Fitting a minibinder to a Hyphomonas DUF1579 domain-containing protein

The site on this Hyphomonas DUF1579 domain-containing protein posed a problem of mixed chemistry: a stretch of aromatic and aliphatic side chains on beta strands, bordered by loops carrying both acids and bases. An 83-residue minibinder had to cover the greasy part while accommodating the charges around it. All structures and outcomes here were computed, and no affinity was measured.

Target sequence: MITRLLGTYTGTGTWFEDSGRTCRYVISQTITRTPDGFRFAFHHTFENDDPEVDAVFDMVWSTGPLFLLKAGGTELGRGYVLDGFCHYTVELPGNLVEVSCLKTETGLKVWGSASRNKAGHAIAWTETLTG

Starting binder: DDDFDRLFDLLEDIFLDLGVSSFPLLVIMLFVMFADDGSQFKFRVRNGDDLYRFKIKRDGGTITLTVESNNDDDDEIYTFELR

In silico complex, binder last:
């Protein structure tokens, strides 16, 4: 199931805040197989003065198309992969993160959001990647 | 669990003071949260002419944040210990 998503991708994204702020960013990303699941690794460069970000997330297969995101032994997120589509959620303090990723003819389309309770900012983003 | 809440709050306060946007902060926090024990992360934040270097280190139940500025005569190192 994950095979269609594996690869090396480059492209751009845009994030939005509920404050009205927005910014474009450049992305390089790889999706690779691991013994227990798969790995997202990416780099973001923002068009404003925000810091560049490198990140790596390991997803661990559970049952069938389902996978988990764990911190140590604690499950903090879960998702699934079905025929070129991947979706997952992560629970953070006061925040629910949702991400969707779709294999397209030319690469990947990604979109996500982070919802906050009344004390914080809501964020959404979209990304278009080629690979 | 309590360590992540405190780190999230502290980084948000610091990043807001430095003008860093919520999305990069979110990505950094997700990465730190899912990092293996013994992992260390470094990133840089530019604020005007100042350059700040951040180091986040996870060691068991302790998370340490170190912030250095290399843009004045006095390098400042802050260490936070969360349990």
């Amino acid at each position: 199931m994950i095979t269609r998503l594996l690869g090396t991708y480059t492209g751009t994204g845009t994030w939005f805040e509920d404050s009205g702020r927005t910014c474009r960013y450049v992305i390089s990303q790889t999706i690779t197989r691991t013994p227990d699941g798969f790995r997202f690794a990416f780099h973001h460069t923002f068009e404003n003065d925000d810091p560049e970000v490198d990140a790596v997330f390991d997803m661990v297969w559970s049952t069938g198309p389902l996978f988990l995101l764990k911190a140590g032994g604690t499950e903090l997120g879960r998702g699934y992969v079905l025929d070129g589509f991947c979706h997952y959620t992560v629970e953070l303090p006061g925040n629910l993160v949702e991400v969707s990723c779709l294999k397209t003819e030319t690469g990947l389309k990604v979109w996500g959001s982070a919802s906050r309770n009344k004390a914080g900012h809501a964020i959404a983003w979209t990304e278009t990647l080629t690979g | 669990d309590d360590d992540f809440d405190r780190l999230f709050d502290l980084l948000e306060d610091i990043f807001l003071d430095l003008g860093v946007s919520s999305f990069p902060l979110l990505v950094i926090m997700l990465f730190v949260m899912f990092a293996d024990d013994g992992s260390q992360f470094k990133f840089r934040v530019r604020n005007g002419d100042d350059l700040y270097r951040f180091k986040i280190k996870r060691d068991g139940g302790t998370i340490t944040l170190t912030v250095e500025s290399n843009n004045d005569d006095d390098d400042e190192i802050y260490t936070f210990e969360l349990r």

The starting design laid its second helix along the target's strands, with its first helix and first strand at the margins. Each round was compared with the baseline, meaning the best design up to that point.

1. Binder leucine 30, in the second helix, was changed to methionine. The leucine had packed against target Phe57, Val90 and Leu92. With this mutation, the binder appeared in the prediction to bind just as tightly, so the baseline stayed. Methionine kept those partners and reached target Val97, while binder Met33 lost target Leu92. One hydrophobic side chain seemed to serve about as well as the other.

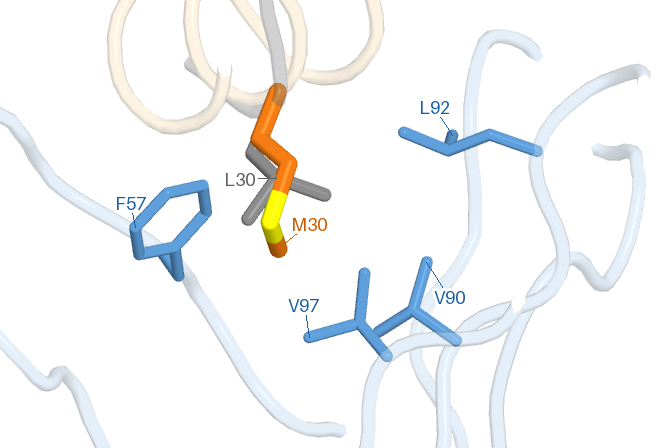
Leucine 30 to methionine near target Phe57, Val90, Leu92 and Val97, with the old side chain gray, the new one orange and target residues blue. In every panel, a dashed line is a polar contact in that particular model; the text follows the consensus of the predictions, so the two can differ.

2. Binder arginine 44, in the first strand and only grazing target Pro51, became tyrosine. Introducing it left the predicted affinity essentially unchanged, and it was not kept. Tyrosine also just brushed Pro51, so this position probably lay too far out for its chemistry to matter.

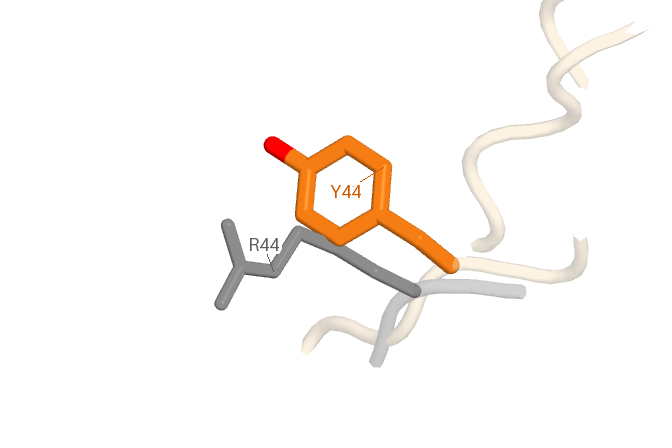
Arginine 44 to tyrosine, with no target residue close enough to draw.

3. Next door, binder phenylalanine 43, which had scarcely touched target Glu52, became tyrosine. When this went in, predicted affinity rose, and Tyr43 entered the baseline. The tyrosine lightly touched target Glu52 and Asp54, and elsewhere binder Ser22 gained a hydrogen bond to target Asn117. A hydroxyl may suit that acidic edge better than a bare ring, though such faint contacts did not really explain the gain.

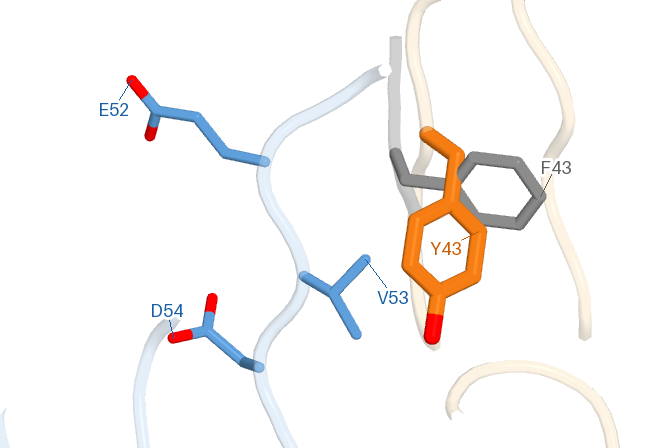
Phenylalanine 43 to tyrosine beside target Glu52, Val53 and Asp54.

4. Binder valine 27, in the second helix against target Phe42 and Val53, was changed to lysine. This variant was predicted to be a weaker binder than the baseline and was dropped. Lysine kept Phe42 but lost Val53. The likely cost was putting a charge among hydrophobic residues, with no salt bridge to compensate.

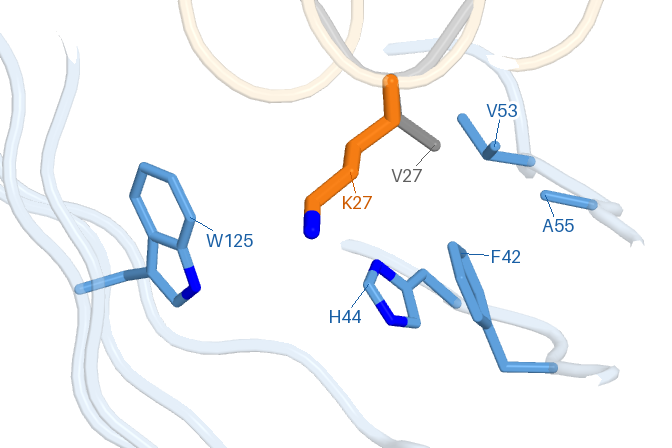
Valine 27 to lysine among target Phe42, His44, Val53 and Trp125.

5. Binder leucine 30 to methionine was tried on the Tyr43 baseline, where the leucine still contacted target Phe57, Val90 and Leu92. The modelled binder appeared to hold on just as tightly, and leucine stayed. Methionine traded Leu92 for Val97 this time, apparently an even exchange within the same hydrophobic patch.

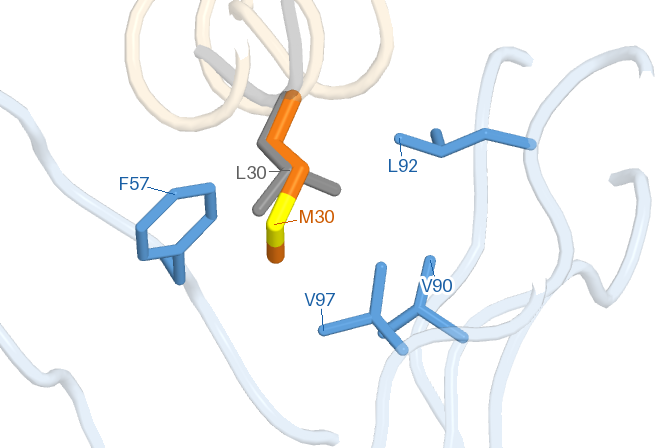
Leucine 30 to methionine with target Phe57, Val90, Leu92 and Val97.

6. Binder serine 21 became glutamate, and leucine 26 became valine. The serine, in the loop before the second helix, had rested on target Trp15 and hydrogen-bonded to Asp50 through both side chain and backbone. The leucine, in that helix, had lain against target Val97, Ile123 and Trp125. Introducing the pair sharply decreased predicted affinity, and both were discarded. No reliable binding pose emerged, so this round alone could not separate the added charge from the shortened side chain.

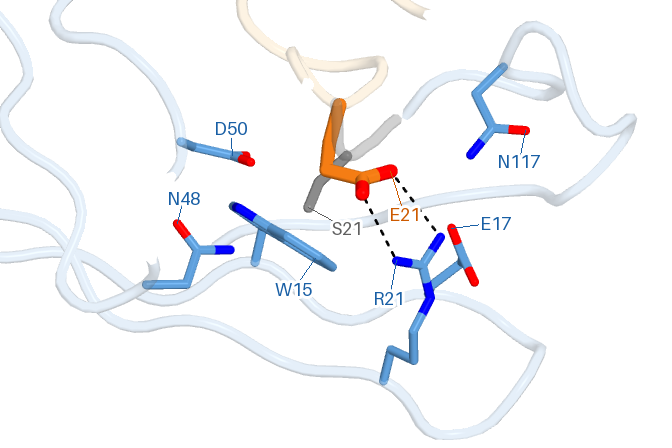
Serine 21 to glutamate near target Trp15, Glu17, Arg21 and Asp50.

7. Binder serine 21, the partner of target Trp15 and Asp50, went to glutamate on its own. Predicted affinity fell steeply, so serine stayed. Glutamate kept the backbone hydrogen bond and formed a salt bridge with target Arg21, but lost the side-chain hydrogen bond to Asp50 and sat close to target Glu17. Crowding a carboxylate between acids probably outweighed the salt bridge. This mutation was enough to account for a large loss in round 6, leaving Val26 unjudged.

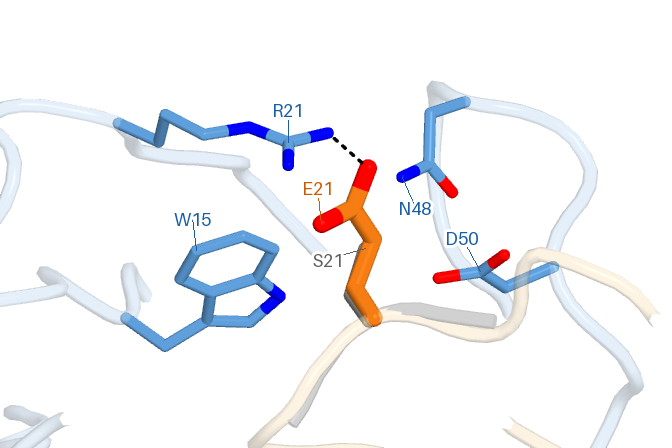
Serine 21 to glutamate alone, beside target Trp15, Arg21, Asn48 and Asp50.

8. Binder valine 27, between target Phe42 and Val53, was changed to methionine. The variant was no different from the baseline in predicted binding and was not adopted. Methionine kept Phe42, gave up Val53 and reached target His44 and Trp125. Since it too was long and lost Val53, lysine's trouble in round 4 more likely came from its charge.

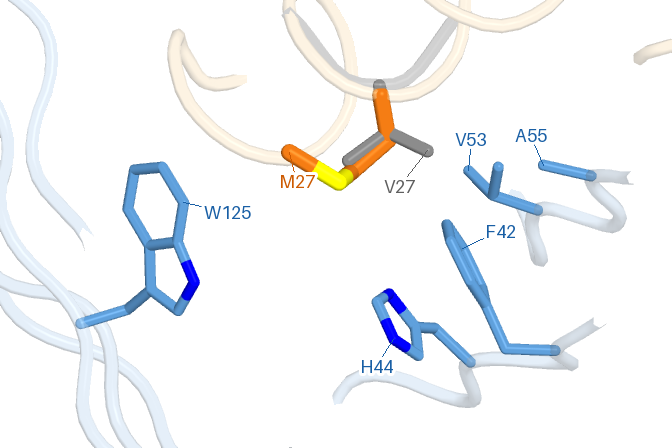
Valine 27 to methionine among target Phe42, His44, Val53 and Trp125.

9. Binder aspartate 5, in the first helix against target Pro93, became tyrosine. With it, the modelled binder appeared to bind about as tightly, and the baseline stood. Tyrosine also rested on Pro93, and binder Asp9 gained a salt bridge to target Lys118. Aromatic rings often stack well on proline, but this rim position may have been too exposed to benefit.

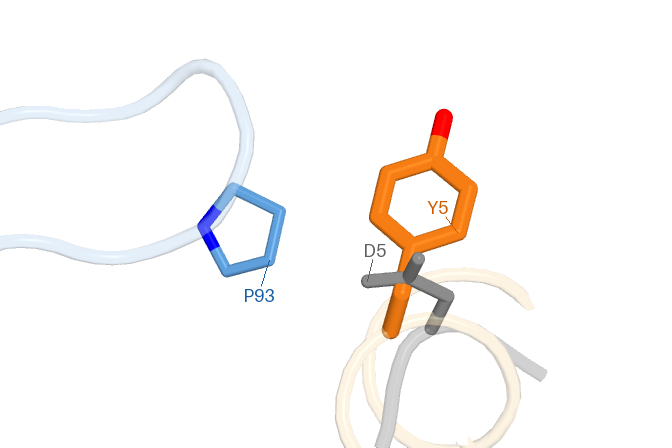
Aspartate 5 to tyrosine next to target Pro93.

10. Binder phenylalanine 8 became asparagine, and phenylalanine 34 became serine. Phe8, in the first helix, had covered target Leu92 and Pro93. Phe34, late in the second, had nestled among target Phe57, Leu69, Lys70, Ala71, Leu76 and Val90. Introducing both decreased predicted affinity, and neither was kept. Asn8 retained only Pro93, and Ser34 only Ala71. Lost hydrophobic burial was the likely cause, though the share due to each mutation was unknown.

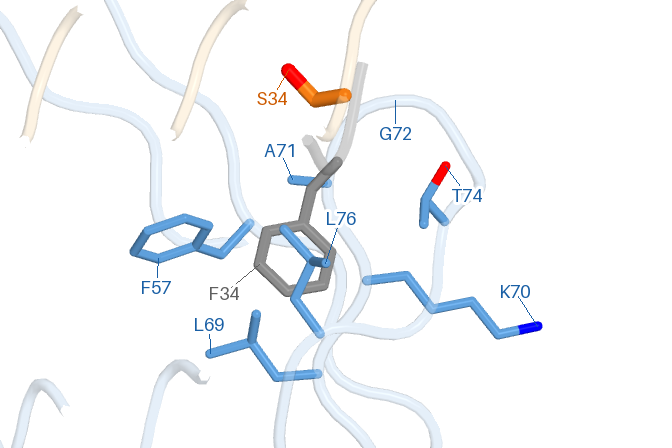
Phenylalanine 34 to serine near target Phe57, Leu69, Ala71 and Leu76.

11. Binder methionine 33, in the second helix against target Leu76 and Leu92, was cut to alanine. Predicted affinity held, and methionine stayed. Alanine merely skimmed those leucines and target Ala71, while the salt bridge from binder Asp9 to target Lys118 appeared again. The methionine's packing evidently contributed little.

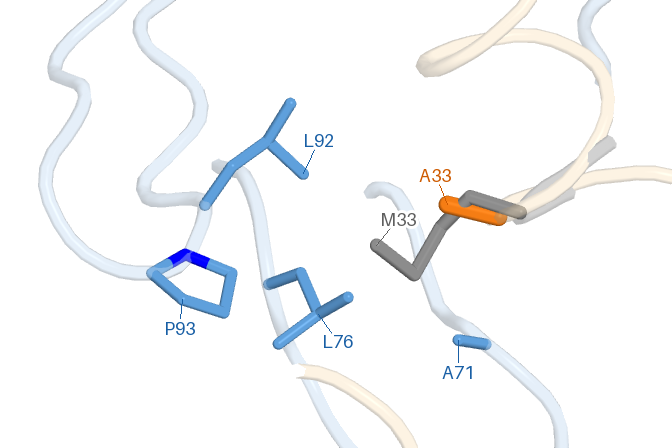
Methionine 33 to alanine near target Ala71, Leu76 and Leu92.

12. Binder aspartate 9 and leucine 26 both became glutamine. The aspartate, in the first helix, had been in marginal contact with target Lys118, and the leucine had sat on target Val97, Ile123 and Trp125. This variant was predicted to be a far weaker binder and was rejected. It had no trustworthy pose. A polar amide on that greasy patch was the more plausible culprit, but neither mutation was tested alone.

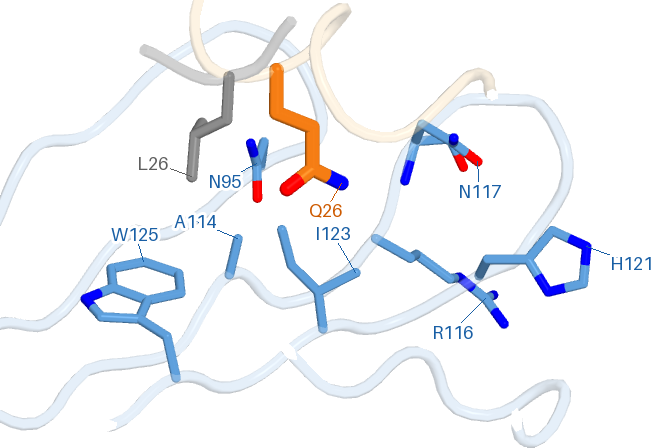
Leucine 26 to glutamine near target Ala114, Asn117, Ile123 and Trp125.

13. Binder leucine 26, on target Val97, Ile123 and Trp125, was changed to phenylalanine. The modelled binder appeared to bind less tightly, so leucine remained. The ring kept Ile123 and met target Leu92 and Ala114, but left Val97 and Trp125. Being hydrophobic was apparently not enough here, and shape mattered too.

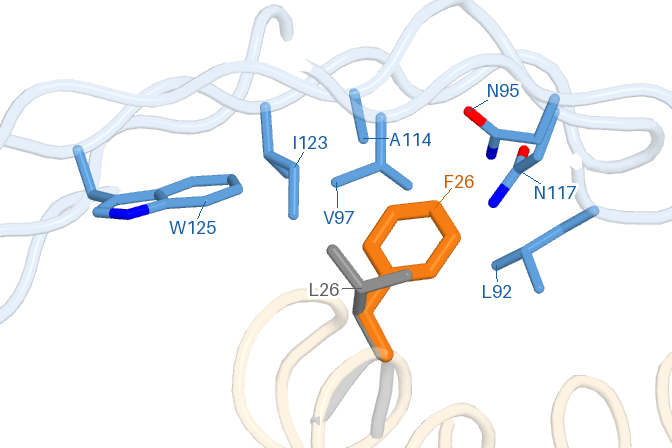
Leucine 26 to phenylalanine among target Leu92, Val97, Ala114, Ile123 and Trp125.

14. Binder leucine 30, on target Phe57, Val90 and Leu92, became methionine, while arginine 44, at the fringe of target Pro51, became leucine. Introducing the two left predicted affinity about the same, and the baseline was retained. Met30 added target Val97 to the old contacts, and Leu44 hardly reached Pro51. This agreed with the earlier tolerance at both positions.

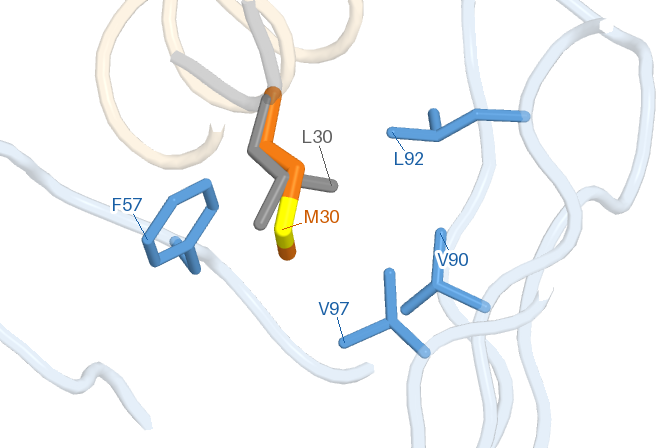
Leucine 30 to methionine against target Phe57, Val90, Leu92 and Val97.

15. Binder proline 24, early in the second helix against target Phe46 and Asp50, became tryptophan. Predicted affinity fell, and proline stayed. Tryptophan added target Pro51 and Val53 and hydrogen-bonded to Asp50, but the binder shifted. Binder Phe8 lost target Leu92 and binder Val20 lost target Pro51. The bulky ring probably bought its local contacts at the expense of the overall fit.

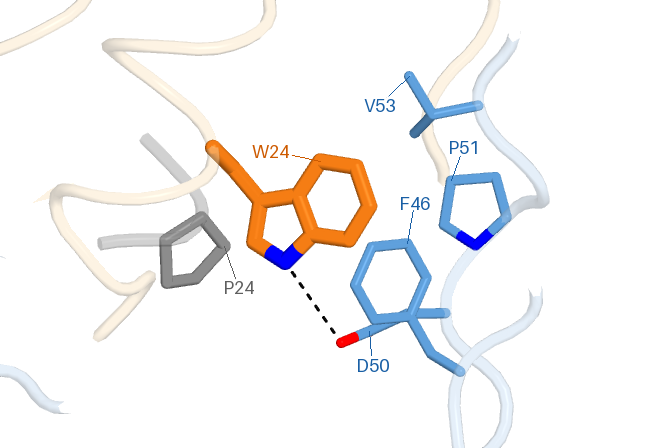
Proline 24 to tryptophan near target Phe46, Asp50, Pro51 and Val53, with the old binder laid onto the new pose.

16. Binder phenylalanine 31, in the second helix over target Asp54, Ala55 and Val56, was reduced to alanine. This variant was predicted to be a stronger binder, and Ala31 joined Tyr43 in the baseline. Alanine touched only Ala55. The ring may have been too bulky for the helix to settle comfortably against that strand, although the contacts alone did not establish this.

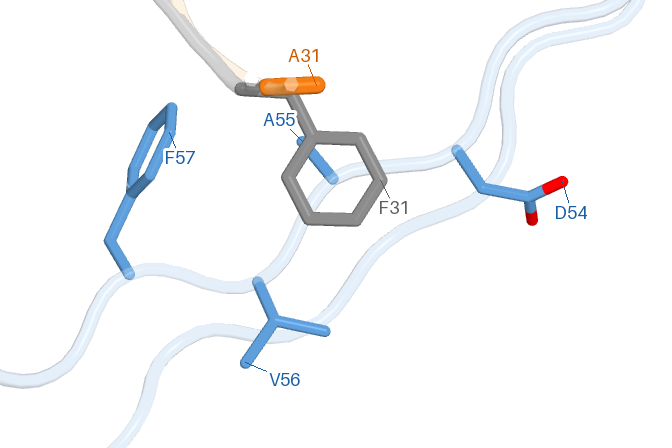
Phenylalanine 31 to alanine over target Asp54, Ala55, Val56 and Phe57.

17. Binder alanine 31, on target Ala55, became leucine, and tyrosine 43, by then packed against target Pro51 and Val53, became glutamine. With these, the modelled binder appeared to bind less tightly, and both were dropped. Leu31 reached target Phe57 as well as Ala55, while Gln43 exchanged the ring's packing for a hydrogen bond to the backbone of target Glu52. Renewed bulk at 31, the missing ring at 43, or both could have been responsible.

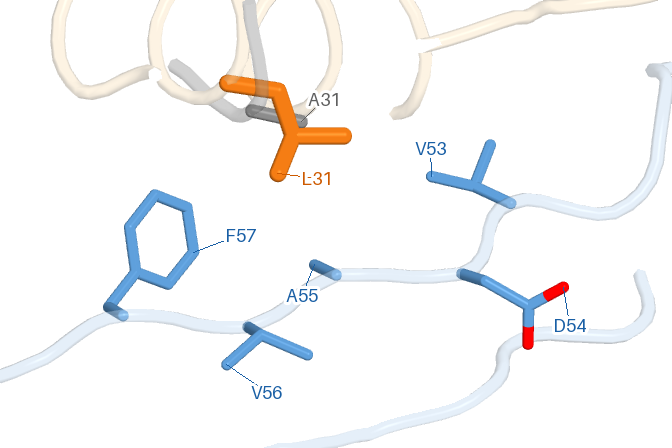
Alanine 31 to leucine near target Val53, Ala55 and Phe57.

18. Binder serine 39, in the first strand, became alanine, and phenylalanine 54, in the second strand, became isoleucine. Neither had been in steady contact with the target. Introducing them increased predicted affinity, and both were carried forward. The new residues made no lasting target contact either, so the interface offered no explanation. An effect on the binder's own fold was possible, but neither mutation could be credited individually.

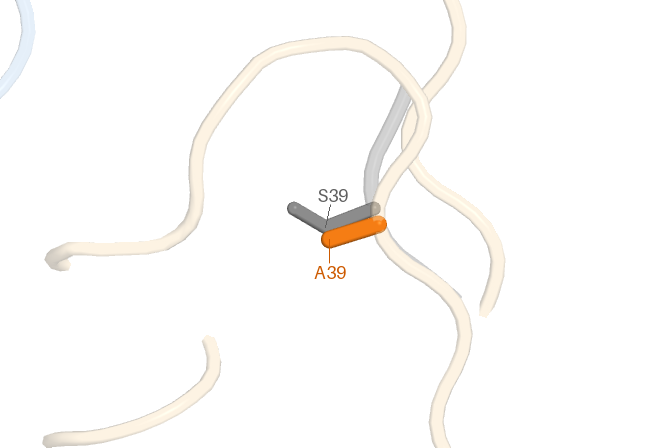
Serine 39 to alanine, with no target residue near enough to draw.

The best design came from round 18 and carried Ala31, Ala39, Tyr43 and Ile54. It was predicted to bind far better than the starting design, with a confidently modelled interface.

Final binder: DDDFDRLFDLLEDIFLDLGVSSFPLLVIMLAVMFADDGAQFKYRVRNGDDLYRIKIKRDGGTITLTVESNNDDDDEIYTFELR

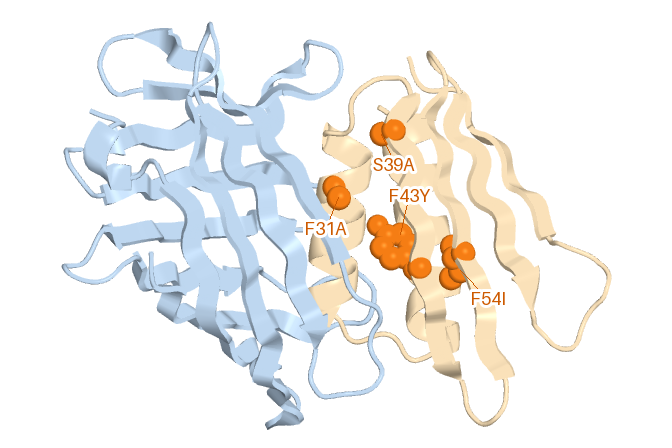
The final complex, with the target pale blue, the binder pale orange and side chains that differ from the start as orange spheres.

For this target, the predictions favored a hydrophobic helix face with carefully sized side chains. Binder Phe23, never mutated, sat among target Trp15, Tyr25, His44, Phe46, Ile123 and Trp125. Further along, Phe34 filled the patch around target Phe57 and Leu76, though it was tested only together with Phe8. Binder position 26 did best with leucine, 27 accepted valine or methionine, and 30 accepted leucine or methionine. Compact residues were preferred at 24 and 31, namely proline and alanine. At the acidic edge, the models favored serine at binder position 21 and tyrosine at 43, while positions 5, 33 and 44 tolerated the changes tried. They argued against an acid at 21, a positive charge at 27, bulky rings at 24, 26 or 31, and shrinking both Phe8 and Phe34 to polar residues.